The starting design is a 125-residue nanobody that sits against a bacterial DUF1330 domain-containing protein, spanning a helical face and the neighbouring strands.

Target sequence: MLFLYIENVNNLNMKKGYWNGQVFEIKNEEKWNNYLSKYTEIAKKHLENNTGNFVPIFAGQPMGKIQGANLMFAALVEFNSLQEALDCFKGEEYQSAFAELGENPEEAVIRNLSIFEGG

Starting nanobody: QVQLVESGGGLVQTGGSLRLSCAASGRTDSIKSVGWFRQAPGKEREFVSSINLIALYRFYANSVKGRFTISRDNAKNTVYLQMNSLKAEDTAVYYCAAQRRFTLFPLEPEELDYWGQGTQVTVSS

Modelled complex:
């Protein structure tokens, strides 16, 4: 009984959160580089502290176009939970990085940035 | 099979400028990042600057930020390092290196796939 209860609680607590970024066009390299500089410092901090958040699952360019818009590259980043992924996005550190893209981020980069809960 | 050839090194006075080139040949479509490292006599090889060719992301060591600029020639397989306001401590052999793996993190020397032979930069008073 207790073992099954612990297992069920652990399974519920182990659902991960994800950031998925898909970059199609970089229109302002200076703003993009300023954003990435702050973004990578956040990622580096999580890695060095082994937080389990901001974990790179993959990053890369497509091996060719199968269908859809031309993708420059994509990345998938994992968090301990959906709430951790949402908290990171809303957090002061990430919002400071995001602000580097300017008042109209689409003038700096054309991308999708989405947050998911894993299954 | 990628070969990297550096050029543009030489002797320059403090405050002067040099432009290094890293020409790549071979299977260059496999290269995702190019970086510059340097090694002064008796010291460890250290990171100077890098560019992720896919994400167009540039990084600089704190010691060179504002003085050095990394760039690429869109029409060529060549990456440049423009070095301005040179100081005596910039004296070193400069190496170009390349990585086939895509990453947005700083380049680690042990993960680089290809290295050039190096070019000497000497900054004198």
């Amino acid at each position: 009984m207790l073992f099954l209860y612990i297992e069920n609680v652990n399974n519920l607590n182990m659902k991960k959160g994800y950031w998925n970024g898909q970059v199609f066009e970089i229109k302002n390299e200076e703003k993009w580089n300023n954003y990435l500089s702050k973004y990578t410092e956040i990622a580096k901090k999580h890695l060095e502290n082994n937080t389990g958040n901001f974990v790179p699952i993959f990053a890369g360019q497509p091996m060719g176009k199968i269908q859809g818009a031309n993708l420059m590259f994509a990345a998938l980043v994992e968090f301990n939970s959906l709430q951790e992924a949402l908290d990171c996005f809303k957090g002061e550190e990430y919002q400071s990085a995001f602000a580097e893209l300017g008042e109209n981020p689409e003038e700096a980069v054309i991308r999708n940035l989405s947050i998911f809960e894993g299954g | 099979q990628v070969q990297l050839v550096e050029s543009g090194g030489g002797l320059v006075q403090t405050g002067g400028s040099l432009r290094l080139s890293c020409a790549a040949s071979g299977r260059t479509d496999s290269i995702k990042s190019v970086g510059w490292f340097r090694q002064a006599p008796g010291k460890e090889r250290e990171f100077v600057s890098s560019i992720n060719l896919i994400a167009l992301y540039r990084f600089y060591a704190n010691s060179v930020k504002g003085r050095f600029t990394i760039s690429r020639d869109n029409a060529k397989n060549t990456v440049y390092l423009q070095m301005n306001s040179l100081k005596a401590e910039d004296t070193a052999v400069y190496y170009c290196a390349a990585q086939r793996r895509f990453t947005l993190f700083p380049l680690e020397p042990e993960e680089l796939d290809y290295w050039g032979q190096g070019t000497q930069v000497t900054v004198s008073s």

Residues are numbered sequentially along each chain, not by an antibody scheme. All structures and outcomes here are computed predictions, unverified by measurement.

CDR2 supplies much of the interface. Its Ile54 rests against target Gln61 and Phe73, Ala55 against Phe73, and Leu56 against Ile26 and Glu29. Binder Tyr57 lies along target Asn33, Leu36, Ser37 and Thr40, hydrogen bonding to the last, and binder Arg58 forms a salt bridge with target Glu29. Backbone hydrogen bonds link Ala55 to target Trp32, and Leu56 and Arg58 to target Asn33.

In CDR1, Lys32 touches and hydrogen bonds to target Gln61. In CDR3, Phe102 covers target Ala59, Gly60 and Phe73, while Phe105 meets target Ala43 and Pro56. Each mutant is built from and compared with the best design so far, called the parent sequence.

Mutant I54P+R58Y shows a large loss in predicted affinity. The model cannot place it reliably, so its contacts are unknown. Tyrosine lacks the charge for the salt bridge to target Glu29, and proline may distort CDR2 beside target Gln61 and Phe73.

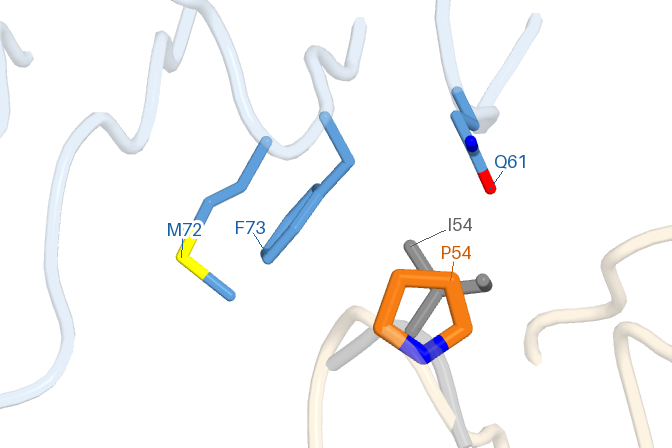
I54P beside target Gln61, Met72 and Phe73, with the old side chain gray, the new one orange and target residues blue. These views use one predicted model apiece and draw its polar contacts as dashes; the description keeps to bonds found in a majority of the models.

The predicted outcome for Y57H+F102Y, relative to the parent sequence, is a loss. His57 keeps only target Leu36, and Tyr102 only target Ala59. Binder Lys32 also stops packing against target Gln61. New contacts from binder Leu104 and Phe105 to target Tyr39 and Thr40, respectively, apparently do not compensate for the poorer fit of the more polar rings.

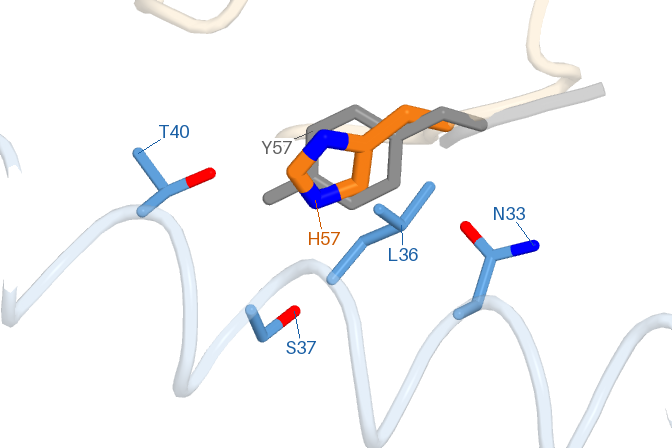
Y57H with target Asn33, Leu36, Ser37 and Thr40.

K32L+R58N+F102I is predicted to bind far more loosely than the parent sequence. No dependable pose emerges. The mutations remove the groups that bond to target Gln61 and Glu29 and the ring beside target Phe73, and any of these losses could be responsible.

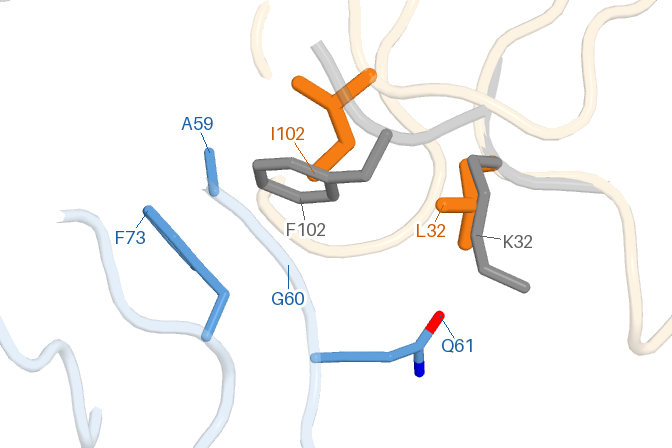
F102I and K32L overlaid on the parent pose, with target Ala59, Gly60, Gln61 and Phe73.

Swapping in K32M+L56F+F102L gives a much weaker binder in the model, with no settled position. Methionine cannot reproduce the lysine's hydrogen bond to target Gln61, Phe56 may crowd target Ile26 and Glu29, and Leu102 offers no flat face to the strand.

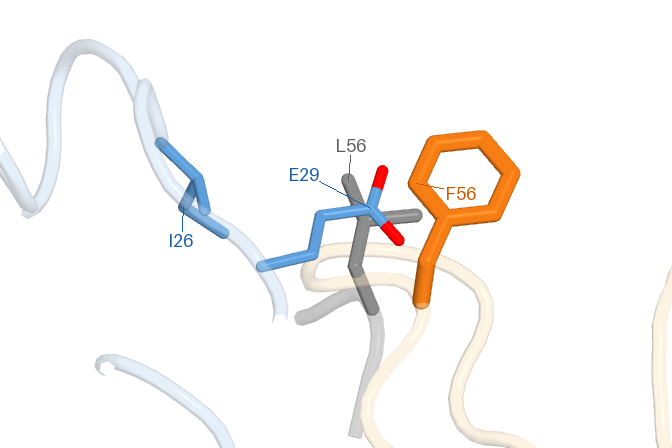
L56F overlaid on the parent pose, with target Ile26 and Glu29.

With R58K+F102D, predicted binding is greatly diminished, and the pose is uncertain. Aspartate would bring a charge to the nonpolar patch at target Ala59, Gly60 and Phe73. Lysine stays positive but may not match arginine's geometry at target Glu29.

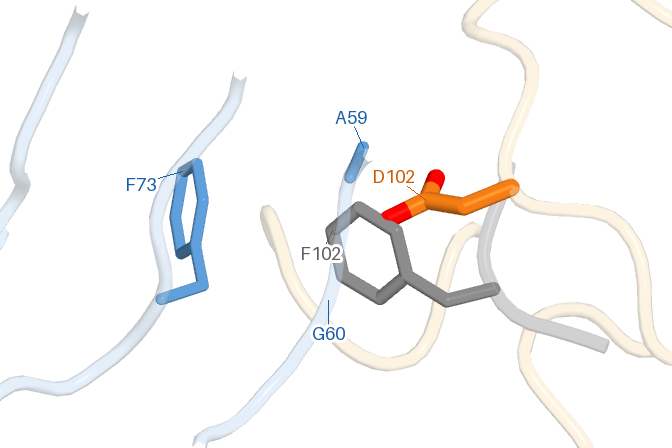
F102D with target Ala59, Gly60 and Phe73.

Mutant I54K+Y57R shows a large drop in computed affinity. It cannot be positioned with confidence. Both mutations put long, charged side chains where the parent sequence contacts hydrophobic target residues, Phe73 and Leu36, and burying those charges is probably costly.

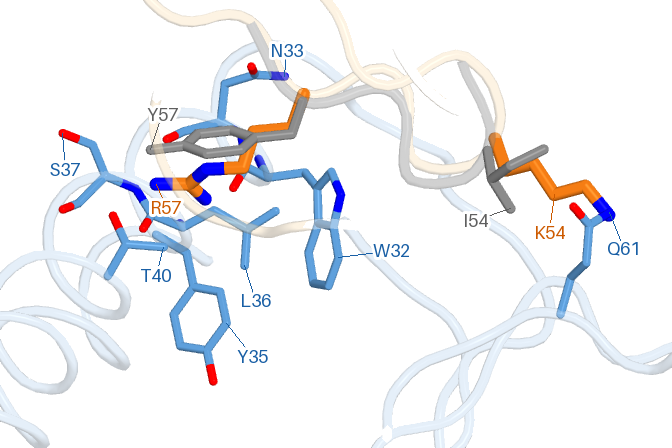
Y57R and I54K overlaid on the parent pose, with target residues including Asn33, Leu36, Thr40 and Gln61.

For I54T+Y57T, the modelled outcome is a large loss. Thr54 gains a hydrogen bond to target Gln61 but leaves Phe73, while Thr57 reaches only target Leu36. Binder Lys32 loses its packing against Gln61. The new polar bond seems a poor trade for the surface that the larger side chains cover.

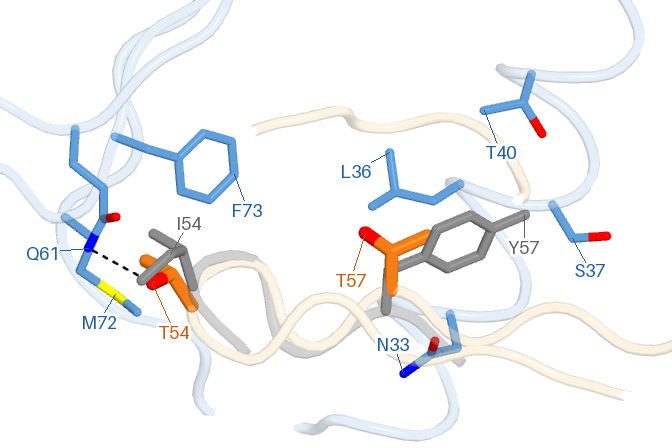
Y57T and I54T with target residues including Leu36, Thr40, Gln61 and Phe73.

Y57F+R58K+F102S is expected to bind much less tightly than the parent sequence. Without a trustworthy pose, the cause is open. Serine is probably too small to cover the patch around target Phe73, while the other mutations remove a hydrogen-bonding group near target Thr40 and alter the partner of target Glu29.

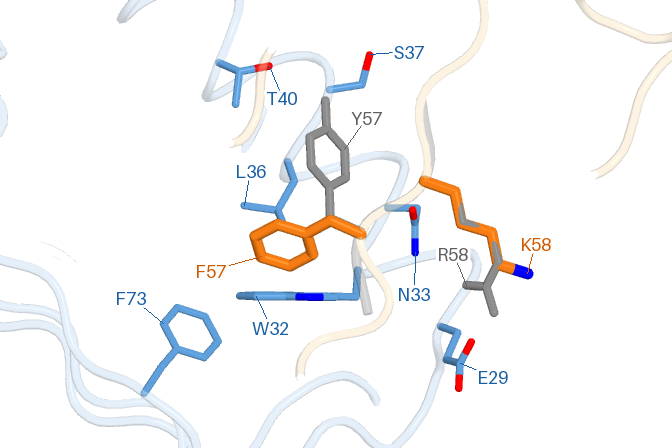
Y57F and R58K overlaid on the parent pose, with target residues including Glu29, Asn33, Leu36 and Thr40.

Introducing I54F+R58M yields a far weaker predicted binder whose placement is unresolved. Methionine is long but uncharged, so it cannot form the salt bridge to target Glu29. Phenylalanine may also be too bulky beside target Gln61 and Phe73.

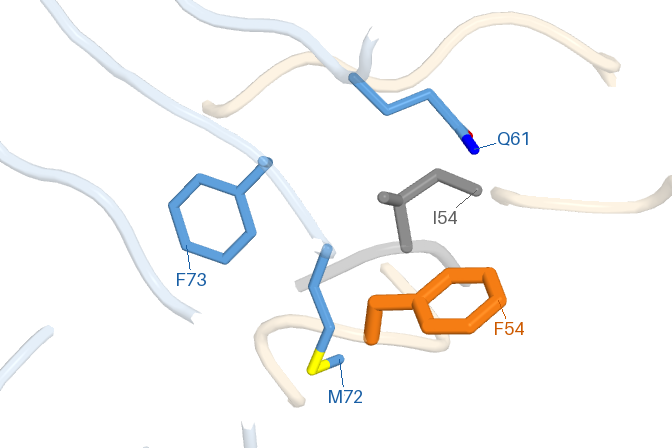
I54F with target Gln61, Met72 and Phe73.

In the presence of I54E+F105Y, modelled binding falls sharply. The model finds no convincing arrangement. Glutamate would put a charge beside target Phe73, and tyrosine would add a hydroxyl near the nonpolar target Ala43 and Pro56, either of which may be unfavourable.

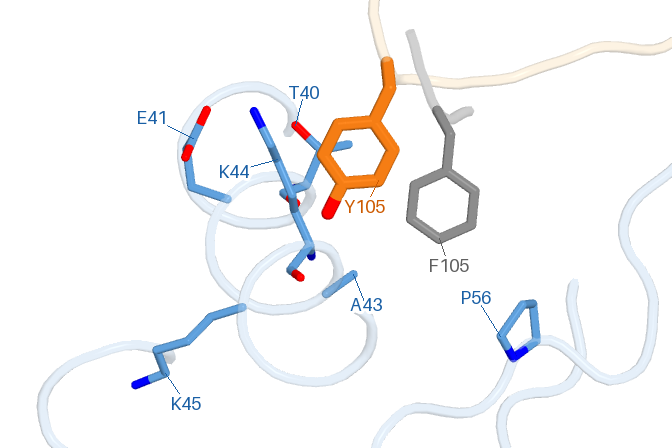
F105Y overlaid on the parent pose, with target residues including Thr40, Ala43, Lys44 and Pro56.

Mutant K32R+F102P+L104P shows a large loss in predicted affinity and has no reliable pose. Binder Leu104 only grazes target Thr40, but two prolines could reshape CDR3, and one replaces the Phe102 ring. Any effect of arginine at target Gln61 cannot be separated from theirs.

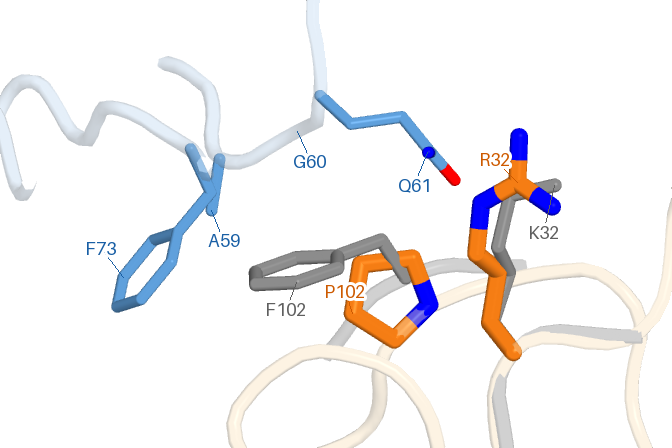
F102P and K32R overlaid on the parent pose, with target Ala59, Gly60, Gln61 and Phe73.

The computed result for A55V+Y57I is a large loss, with the binding mode undefined. Valine may not fit where Ala55 approaches target Trp32 and Phe73, and isoleucine probably covers less of the helix than the tyrosine ring does.

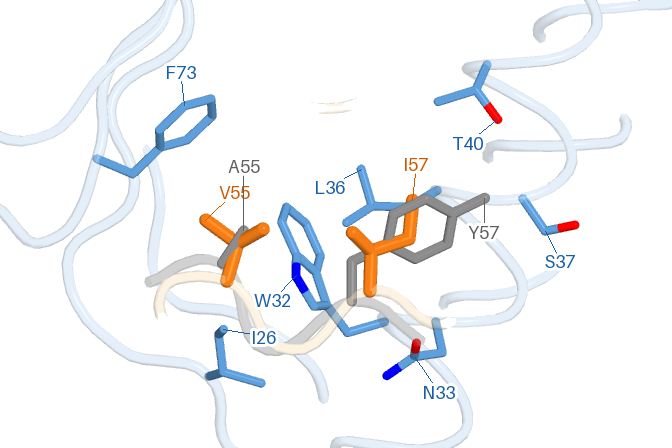
Y57I and A55V with target residues including Trp32, Leu36, Thr40 and Phe73.

Y57F+P106E+L112M is predicted to bind more tightly, and it becomes the parent sequence. Phe57 retains contact with target Asn33, Leu36, Ser37 and Thr40 without the hydrogen bond, suggesting that the ring matters more than the hydroxyl. Binder Phe105 gains contact with Thr40. Positions 106 and 112 in CDR3 make no persistent target contact before or after, though they could influence loop shape. No single mutation can be credited.

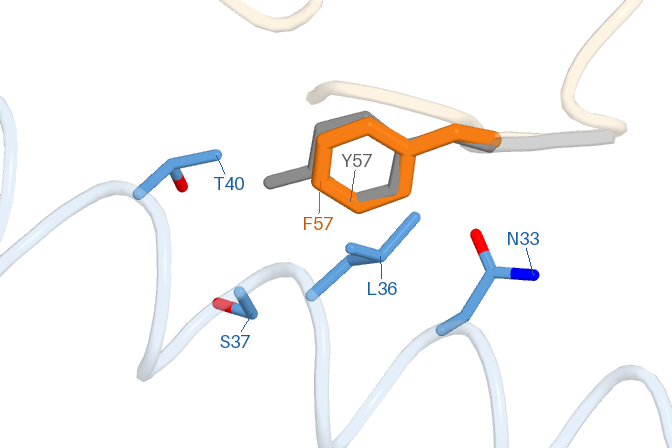
Y57F with target Asn33, Leu36, Ser37 and Thr40.

Swapping in F57L+F102I leaves a much weaker binder in the model, one that cannot be placed with confidence. Both positions stay hydrophobic, which suggests that aromatic size or shape matters at the target helix, at the patch around target Phe73, or at both.

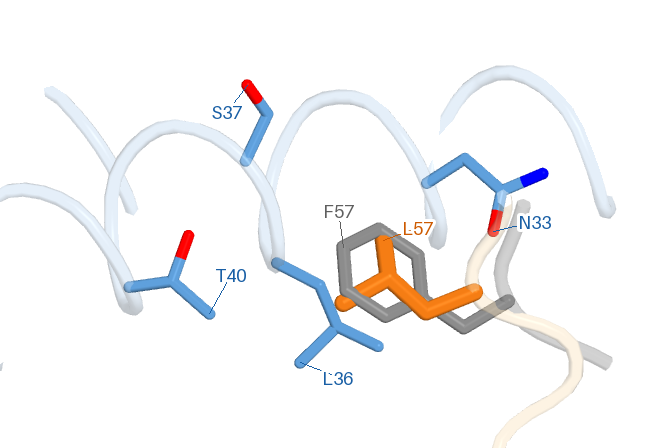
F57L with target Asn33, Leu36, Ser37 and Thr40.

With K32E+F59V, predicted binding is strongly reduced, and no clear pose remains. Glutamate reverses the charge next to target Gln61 and cannot donate a side-chain hydrogen bond. Binder Phe59 only brushes target Thr40, although a branched valine there could disturb CDR2.

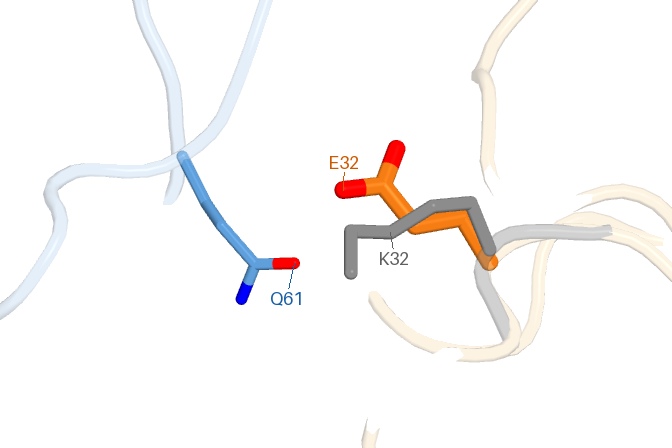
K32E overlaid on the parent pose, with target Gln61.

Mutant I54V+F59L shows a gain in predicted affinity and becomes the parent sequence. Val54 keeps contact with target Gln61 and Phe73 despite being one carbon smaller, while binder Leu59 gives up the marginal contact with target Thr40. The contacts do not explain the gain, and neither mutation is tested alone.

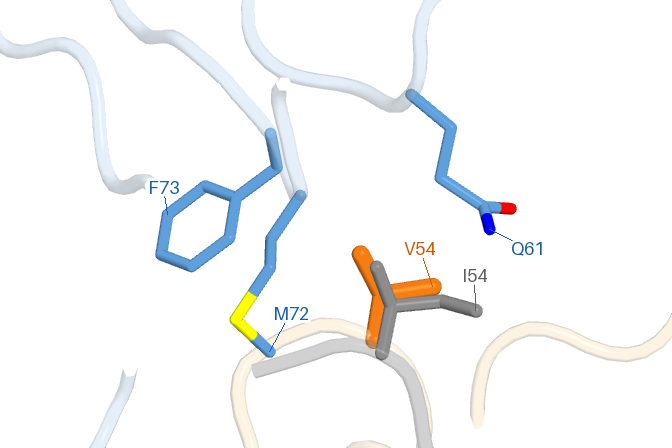
I54V with target Gln61, Met72 and Phe73.

Against this parent sequence, the modelled outcome for L56I+F57N+F105L is a large loss. Ile56 preserves the leucine's contacts, but Asn57 holds only target Leu36. Phe105 by now lies against target Thr40, Ala43, Lys44 and Leu47, whereas Leu105 merely skims Thr40, Ala43 and Leu47. The two missing rings are the likeliest cause.

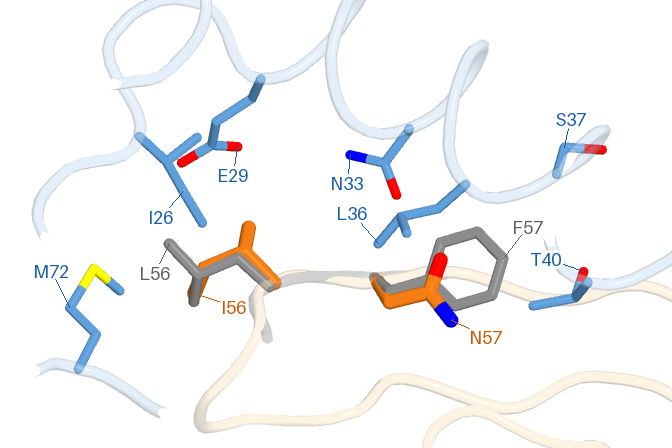
L56I and F57N with target residues including Ile26, Glu29, Leu36 and Thr40.

L56N+F105L is expected to bind far more loosely than the parent sequence. Asn56 hydrogen bonds to target Glu29 but loses the leucine's packing and the backbone bond to target Asn33. Leu105 keeps only target Thr40 and Lys44. Binder Leu104 picks up target Tyr39, yet Phe57 loses target Thr40 and Phe102 loses target Gly60, suggesting that the disturbance spreads across the interface.

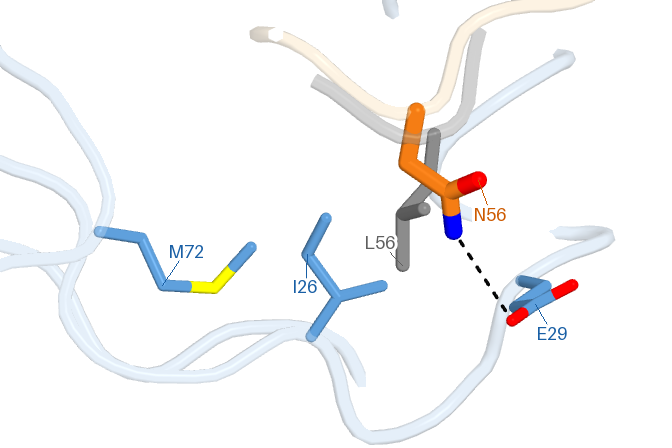
L56N with target Ile26, Glu29 and Met72.

The best design overall carries I54V+Y57F+F59L+P106E+L112M. It is predicted to bind better than the starting design, and its interface is modelled with moderate confidence.

Final sequence: QVQLVESGGGLVQTGGSLRLSCAASGRTDSIKSVGWFRQAPGKEREFVSSINLVALFRLYANSVKGRFTISRDNAKNTVYLQMNSLKAEDTAVYYCAAQRRFTLFELEPEEMDYWGQGTQVTVSS

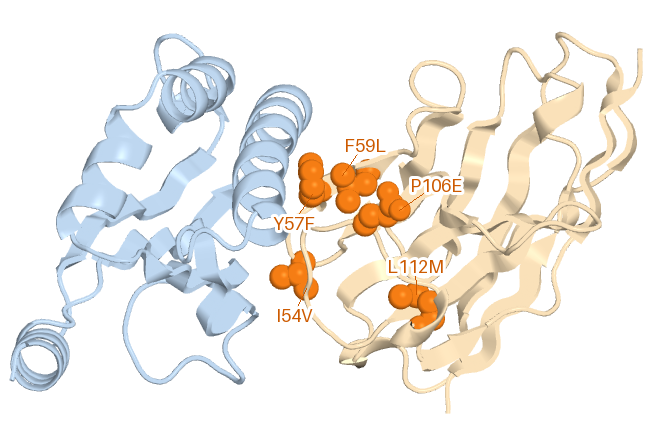
The final complex, with the target pale blue, the binder pale orange and side chains that differ from the start as orange spheres.

Against this target, the predictions favour phenylalanine at three binder positions: 57 along the target helix from Asn33 to Thr40, 105 further along it from Thr40 to Leu47, and 102 over target Ala59, Gly60 and Phe73. They also favour compact nonpolar residues in CDR2, with Val54 and Ala55 beside target Phe73, Leu56 against target Ile26, and the backbone bonds to target Trp32 and Asn33 intact. Binder Arg58 pairs with target Glu29, and binder Lys32 stays against target Gln61. Binder positions 59, 106 and 112, with little or no target contact, have room for change.

The predictions disfavour smaller or more polar replacements for the three rings, charge, bulk or proline at position 54, replacement of Arg58 or Lys32, and trading nonpolar packing for an isolated hydrogen bond. Because every mutant combines mutations, these preferences for individual positions remain inferences.